A minibinder against a nuclear transport factor 2 family protein

The starting design was an 82-residue minibinder that lay across several strands of its target, a nuclear transport factor 2 family protein from Nostocaceae.

Target sequence: MGESPEQEIENLEVELAQAMLHNDVAALDKFLSDEVIFTDPQGDVIDKAQDLTLHQSGGLVVTTYETADLIIRVFGSTAITNLKARVGGMFKGSPFYGVYRYTRTYLKEHGKWRIIAAQATAIASEGGIDKQ

Starting binder sequence: MKLSETTKAALMVLAGALDEGIEDFKKPGSKVAIAKEDAEQLKALAKKYYGKDVNTPQEMAEFFREEYEKDPDKIINEFLNN

In silico complex, binder last:
Amino acid sequence: MGESPEQEIENLEVELAQAMLHNDVAALDKFLSDEVIFTDPQGDVIDKAQDLTLHQSGGLVVTTYETADLIIRVFGSTAITNLKARVGGMFKGSPFYGVYRYTRTYLKEHGKWRIIAAQATAIASEGGIDKQ
Amino acid sequence: MKLSETTKAALMVLAGALDEGIEDFKKPGSKVAIAKEDAEQLKALAKKYYGKDVNTPQEMAEFFREEYEKDPDKIINEFLNN
């Protein structure tokens, strides 16, 4: 039996987490549309090349990724996810952890789902334990 | 025991030290992934300082969250601020 679109998206969310944890830039490249628009927690807009460069350079290293409240909505060839995540790692050489709510939009083209948009809203974040 | 900086960040995440919404992460369907080297340090910490075998990221999250709720100062002073 073939997987539902919801199951495909859920599996892809798991694969995305693994790609981030292992700094698997080749996998990230496959998951992202060339036209993807990221909005980071500060409101800055980032394109695919900038995102891949952060991962490839070690400017962003994700080492812990815990998620809750995953919502998946499928609209034909488009899907939207929303989830709450706690994320820990290194950003530009400094340890960080934060709590974010993510919305991601996927488009299925030629049998493959790719991320075409993502936005992160910070709920709580710190660049280091004692940063104030 | 001295943890690497990424493992300290992992412990902060799992313990829920920053997040008032920790209850959302206790619900069915929550998932956790931890990089291998950090997971190994947390496993060793749990065994050495608590006598507890934790083998999966989910077990680690449950364990460290509970221990932080019981005694946050122990986690902070012994493992995060050393």
């Amino acid at each position: 039996m073939g997987e539902s679109p919801e199951q495909e998206i859920e599996n892809l969310e798991v694969e995305l987490a693994q790609a981030m944890l292992h700094n698997d830039v080749a996998a990230l490249d496959k998951f992202l549309s060339d036209e993807v628009i990221f909005t980071d927690p500060q409101g800055d807009v980032i394109d695919k090349a900038q995102d891949l460069t952060l991962h490839q350079s070690g400017g962003l290293v994700v080492t812990t990724y815990e998620t809750a409240d995953l919502i998946i909505r499928v609209f034909g060839s488009t899907a939207i996810t929303n989830l709450k995540a706690r994320v820990g790692g290194m950003f530009k050489g400094s340890p960080f952890y934060g709590v974010y709510r993510y919305t991601r939009t996927y488009l299925k083209e030629h049998g493959k789902w790719r991320i075409i948009a993502a936005q992160a809203t910070a709920i709580a974040s710190e660049g280091g334990i004692d940063k104030q | 025991m001295k943890l690497s900086e990424t493992t300290k960040a992992a412990l902060m995440v799992l313990a829920g030290a920053l997040d008032e919404g920790i209850e959302d992460f206790k619900k069915p369907g929550s998932k956790v992934a931890i990089a291998k080297e950090d997971a190994e340090q947390l496993k060793a910490l749990a065994k050495k300082y608590y006598g507890k075998d934790v083998n999966t990221p989910q077990e680690m999250a449950e364990f460290f969250r509970e221990e932080y709720e019981k005694d946050p100062d122990k986690i902070i002073n012994e493992f995060l601020n050393n």

The binder's first helix rested on target Thr63, Thr64, Arg86, Met90, Pro95 and Tyr97. The following loop crossed target Lys84 and Arg86, while binder Lys31, Ala33 and Ala35 made backbone hydrogen bonds with target Thr67, Tyr65 and Thr63. From the third helix, binder Arg65 reached target Glu66. All structures and binding effects here were computed and would need confirming by experiment. Each variant was compared with the best design up to that point, called the parent sequence.

1. For the variant with D24K and A35N, the interface was predicted to bind far worse. Binder Asp24, in the loop, had formed a salt bridge with target Lys84, and binder Ala35 had sat against target Thr63. The variant could not be placed reliably. Repulsion between the two lysines was a plausible cause, but the effects of the two changes could not be separated.

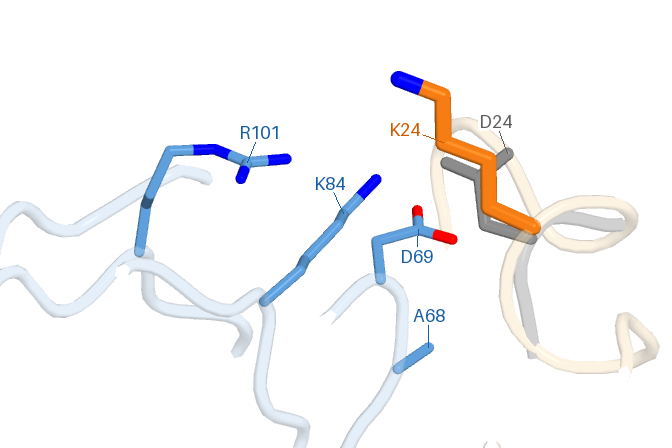
D24K near target Asp69, Lys84 and Arg101, with the old side chain in gray, the new one in orange and target residues in blue. In every panel, a dashed line is a polar contact in that particular model; some don't hold up in repeat predictions, and the text doesn't count them.

2. When K31G was introduced, the computed verdict for binding was impairment. Lys31, on the binder's strand, had leaned against Val14 of a target helix. Glycine kept the backbone pairing with target Thr67 but lost that contact, and its flexibility may also have made the strand less stable.

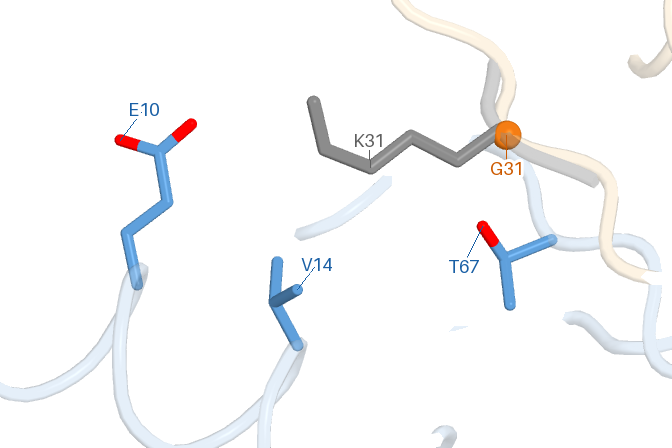
K31G beside target Glu10, Val14 and Thr67.

3. When we introduced K31R, what we saw was steady predicted binding. Arginine preserved the contacts with target Val14 and Thr67 and added a salt bridge to target Glu10. That charge pair apparently added little here, and the change was not kept.

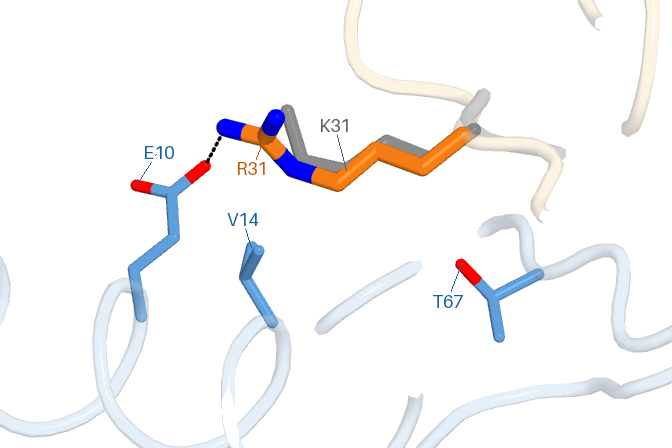
K31R beside target Glu10, Val14 and Thr67.

4. For the variant with A9K and A10Q, the modelled interface bound far worse. In the binder's first helix, Ala9 had grazed target Gly88, Gly89, Phe96 and Tyr97, while Ala10 had rested on target Thr64. No dependable binding arrangement emerged, perhaps because this helix face lay too close to the target for one or both longer side chains.

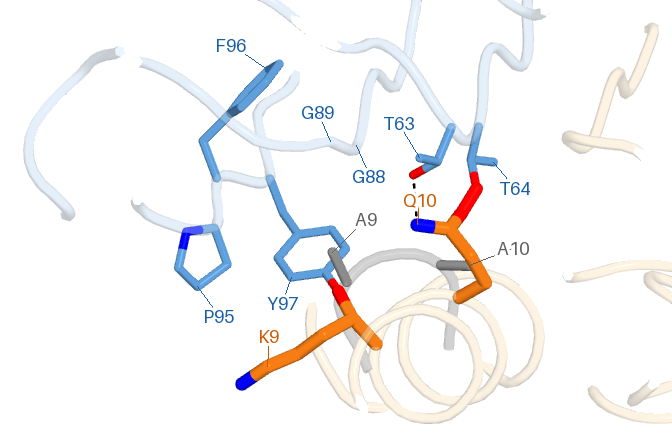
A9K and A10Q with target Thr64, Gly88, Gly89, Phe96 and Tyr97.

5. With F25L introduced, the predicted verdict was essentially no change. Binder Phe25, in the loop, had covered target residues 66 to 68 and 84 to 86, whereas leucine reached only Glu66 and Arg86. Binder Asp24 gained a contact with target Ala68 and a salt bridge to target Arg86, which may have compensated. The parent sequence kept phenylalanine.

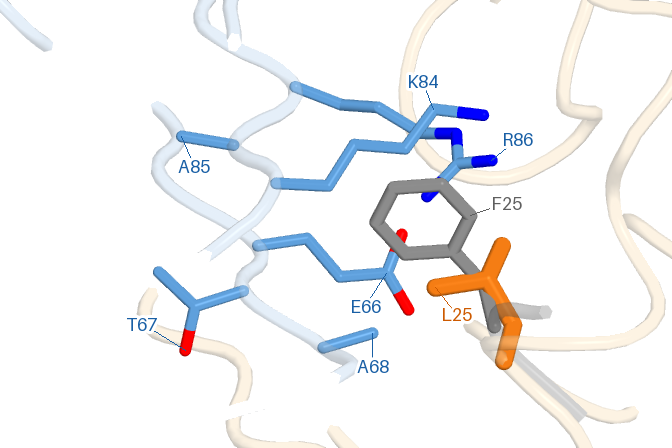
F25L over target Glu66 to Ala68 and Lys84 to Arg86.

6. When we introduced R65N, the prediction was looser binding. Binder Arg65 had paired with target Glu66, although it also lay near the positive target Arg86. The shorter, neutral asparagine made no lasting contact, and binder Ala10 came away from target Thr64. The salt bridge seemed to have outweighed the nearby repulsion.

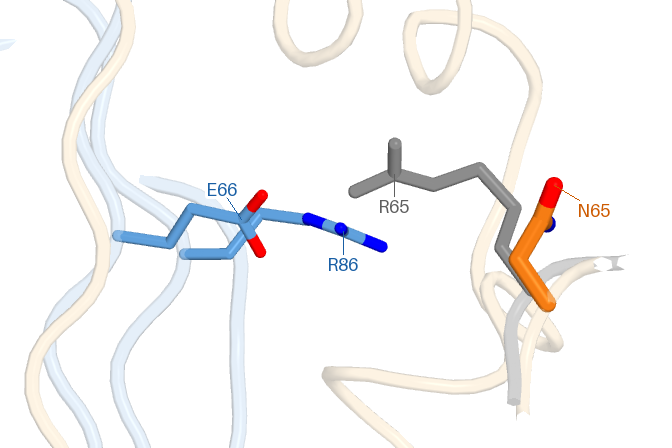
R65N with target Glu66 and Arg86.

7. For the V32M variant, the interface was expected to bind worse. Val32, on the binder's strand, had touched target Glu66. Methionine reached target Thr64 as well, but binder Glu5 lost its contact with target Pro95. Valine's branched side chain favors strands, which may have mattered more than extra reach.

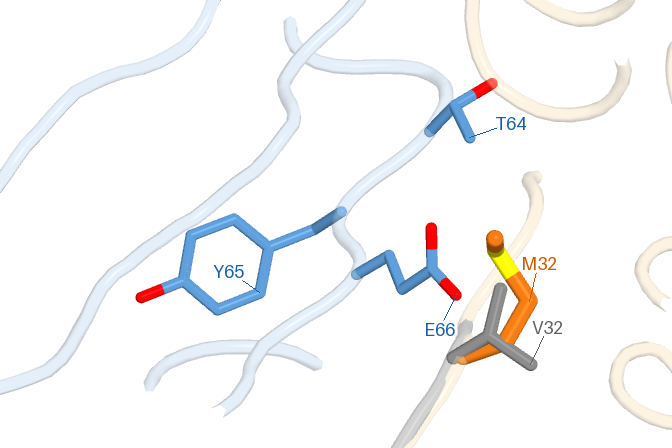
V32M alongside target Thr64, Tyr65 and Glu66.

8. When K27L was introduced, the computed verdict was severe impairment. Lys27, in the binder's loop, had only brushed target Asp69, yet the variant had no trustworthy position on the target. The contacts did not explain so large an effect, though a positive charge may have eased repulsion between binder Asp24 and target Asp69.

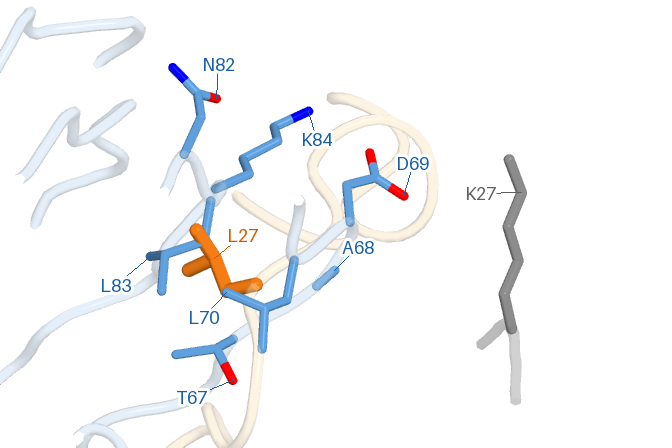
K27L, with the variant laid onto the earlier design's pose, near target Ala68, Asp69, Leu70 and Lys84.

9. When we introduced A33Y, what we saw was tighter predicted binding. Ala33, on the binder's strand, had touched target Leu21 and paired with the backbone of target Tyr65. Tyrosine kept both interactions and also lay against target Ala17, Gln18 and Tyr65. Its ring probably filled space between the target's helix and strand that alanine had left empty. This variant became the parent sequence.

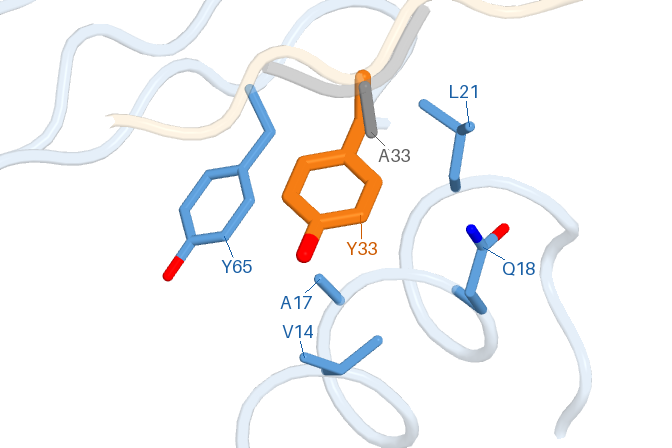
A33Y among target Val14, Ala17, Gln18, Leu21 and Tyr65.

10. For the variant with L14A and D38E, the interface was predicted to bind far worse. Binder Leu14 had skimmed target Thr64, Glu66 and Arg86, and alanine made no consistent contact. Glu38, in the binder's second helix, met target Thr63 more fully than aspartate had. These small differences did not account for the loss; the leucine may have supported the binder's own fold.

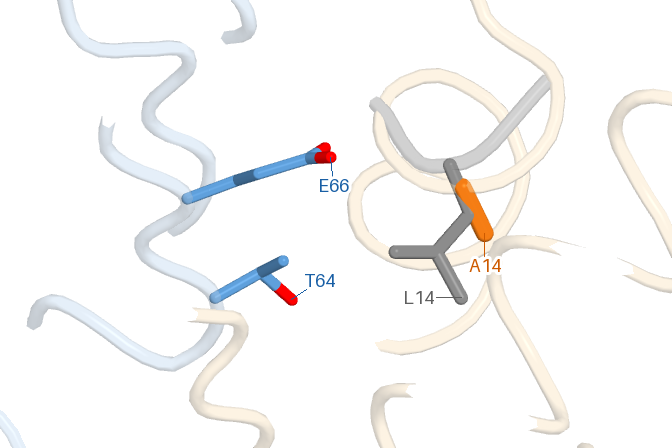
L14A near target Thr64 and Glu66.

11. With E5Q and Y33R introduced, the modelled verdict was impairment. Gln5, in the binder's first helix, still touched target Pro95 and added Met90. Binder Arg33 kept the backbone pairing but no longer packed against target Gln18 or Tyr65, and binder Lys31 left target Val14. Losing the ring was a likely contributor, although neither change was tried alone.

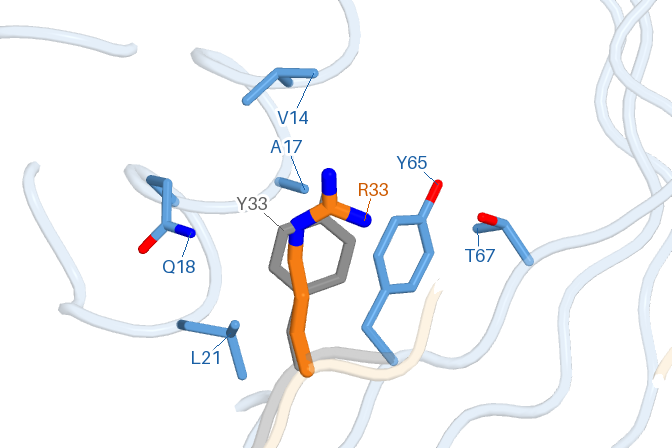
Y33R among target Ala17, Gln18, Leu21 and Tyr65.

12. When we introduced V13F and A35S, computed binding became far looser. Binder Val13 had sat on target Thr64 and Arg86, and phenylalanine spread onto Glu66, Val87, Gly88 and Tyr97 too. Binder Ser35 lost alanine's backbone bond to target Thr63. New hydrogen bonds appeared elsewhere, but binder Glu5, Thr6 and Met12 each lost a contact, suggesting that the first helix had been displaced.

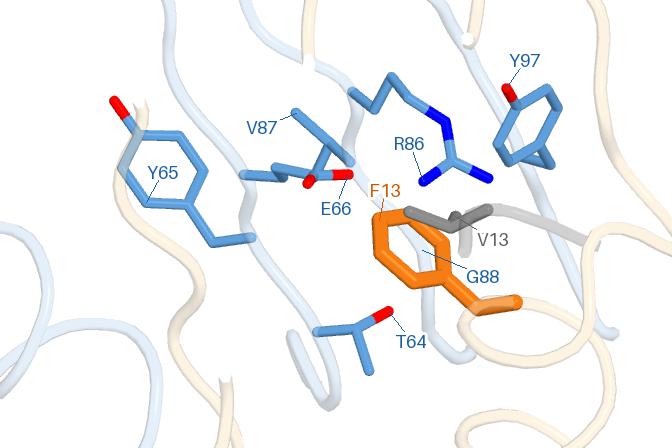
V13F with target Thr64, Glu66, Arg86, Val87, Gly88 and Tyr97.

13. For the L14G variant, the modelled interface bound worse. Of leucine's light contacts, glycine retained only the one with target Glu66. Other contacts shifted, with binder Val13 gaining target Glu66 and binder Glu5 losing target Pro95. Since leucine had hardly engaged the target, a less stable first helix seemed the likelier cause.

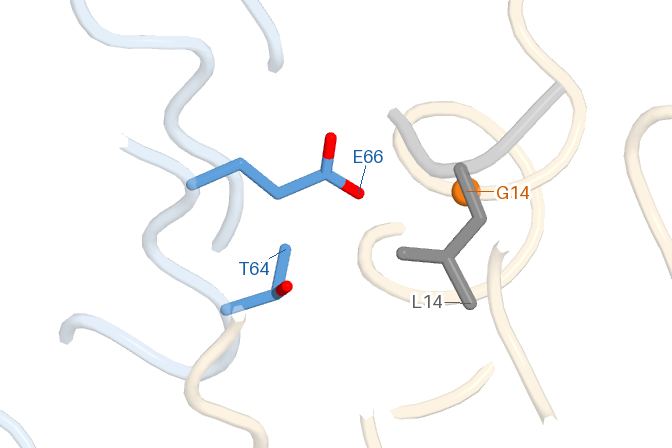
L14G near target Thr64 and Glu66.

14. When D19Y was introduced, the predicted verdict was impairment. Asp19, in the binder's loop, had formed a salt bridge with target Arg86 and touched Val99. Tyrosine hydrogen-bonded to target Lys84 and lay against Arg86, Val99 and Ile123. The broader contact apparently could not replace a negative charge at this basic patch.

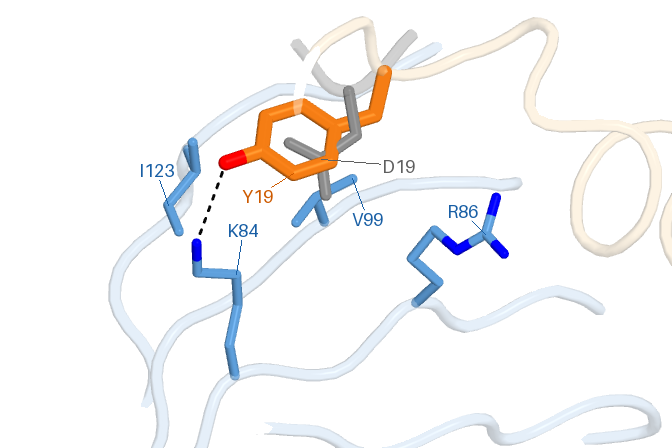
D19Y with target Lys84, Arg86, Val99 and Ile123.

15. When we introduced I22D and K31R, what we saw was far tighter predicted binding. Ile22, in the binder's loop, had only grazed target Arg86, whereas aspartate formed a salt bridge with target Lys84, against which binder Asp24 now also packed. Binder Arg31 again paired with target Glu10. K31R alone had been neutral in the earlier parent sequence, so the gain probably came from I22D or from the combination. Both changes were carried forward.

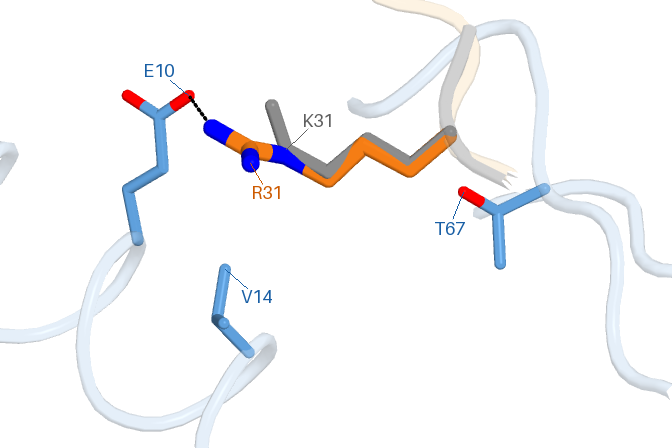
K31R with target Glu10, Val14 and Thr67.

16. For the variant with L18F and E20I, the interface was computed to bind far worse. Leu18, in the binder's loop, had nestled against target Tyr97, Gly98, Val99, Ala124 and Ser125; phenylalanine lost the last two and gained Arg86. Binder position 20 had no lasting contact before or after. Contacts also shifted along the first helix and at binder Tyr33. The ring may have fitted poorly, or isoleucine may have altered the loop.

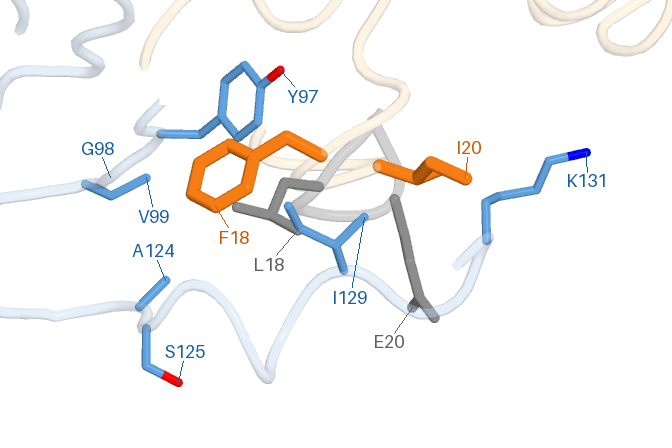
L18F and E20I, with the old binder laid onto the new pose, near target Tyr97, Gly98, Val99, Ala124 and Ser125.

17. With E5M and L14Y introduced, the expected verdict was severe impairment. Both first-helix positions gained contacts: binder Met5 added target Met90, and binder Tyr14 hydrogen-bonded to target Thr64. However, binder Asp24 and Tyr33 lost their packing against target Lys84 and Gln18, respectively. The binder may have shifted, though the contacts did not clearly explain the size of the loss.

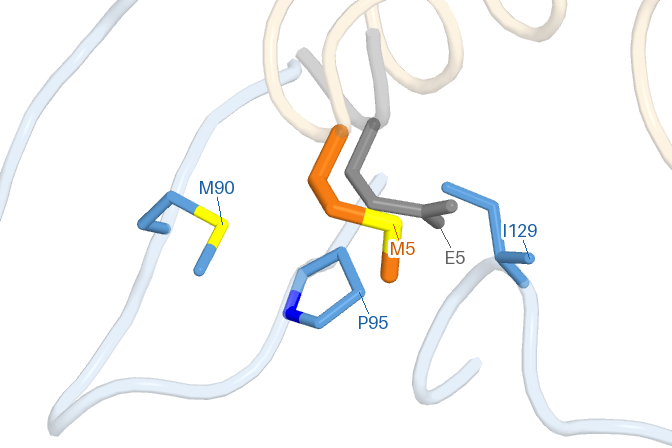
E5M near target Met90, Pro95 and Ile129.

18. When we introduced V13M, the prediction was far looser binding. Methionine kept valine's contacts with target Thr64 and Arg86 and extended to Val87 and Tyr97. Meanwhile binder Met12 lost target Tyr97, and binder Asp19 lost target Val99. As with phenylalanine, a larger side chain here appeared to crowd out its neighbors.

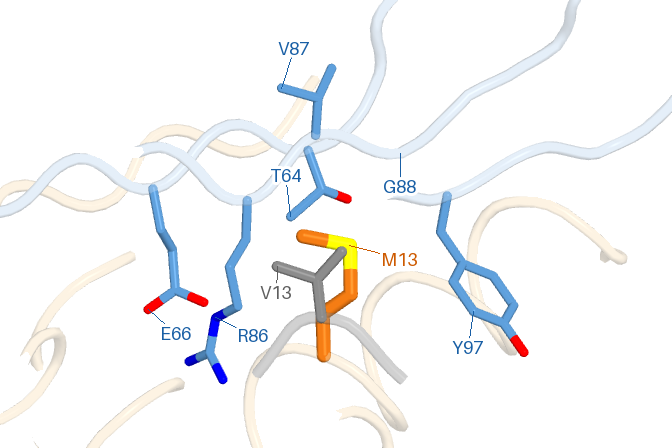
V13M with target Thr64, Arg86, Val87 and Tyr97.

The best design was variant 15, which carried I22D, K31R and A33Y and was predicted to bind far better than the starting design, with a confidently modelled interface.

Final binder sequence: MKLSETTKAALMVLAGALDEGDEDFKKPGSRVYIAKEDAEQLKALAKKYYGKDVNTPQEMAEFFREEYEKDPDKIINEFLNN

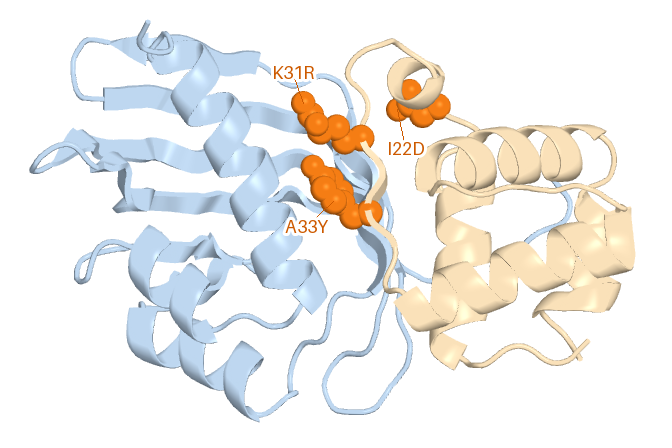
The whole final complex, with the target in pale blue, the binder in pale orange and the side chains that differ from the start as orange spheres.

Overall, the predictions favored a binder that paired its backbone with target Thr63, Tyr65 and Thr67. Along that binder strand, they preferred lysine or arginine at position 31, valine at 32, and tyrosine at 33 to reach target Ala17, Gln18 and Leu21. They also favored complementary charges, with binder aspartates at 19, 22 and 24 facing target Lys84 and Arg86, and binder Arg65 facing target Glu66. Nonpolar contact came from compact Ala10 and Val13 in the binder's first helix and from Leu18 and Phe25 in its loop, with leucine serving about as well at 25.

The predictions argued against enlarging binder Val13, putting glycine at position 31, removing the charges at 19, 27 or 65, and replacing Leu14 despite its slight contact. Longer side chains at binder positions 9 and 10, a ring at 18, a positive charge at 24 and replacements for Ala35 also fared poorly, though only paired changes tested them. Extra bulk paid off in the predictions at position 33, where it added contacts without costing existing ones.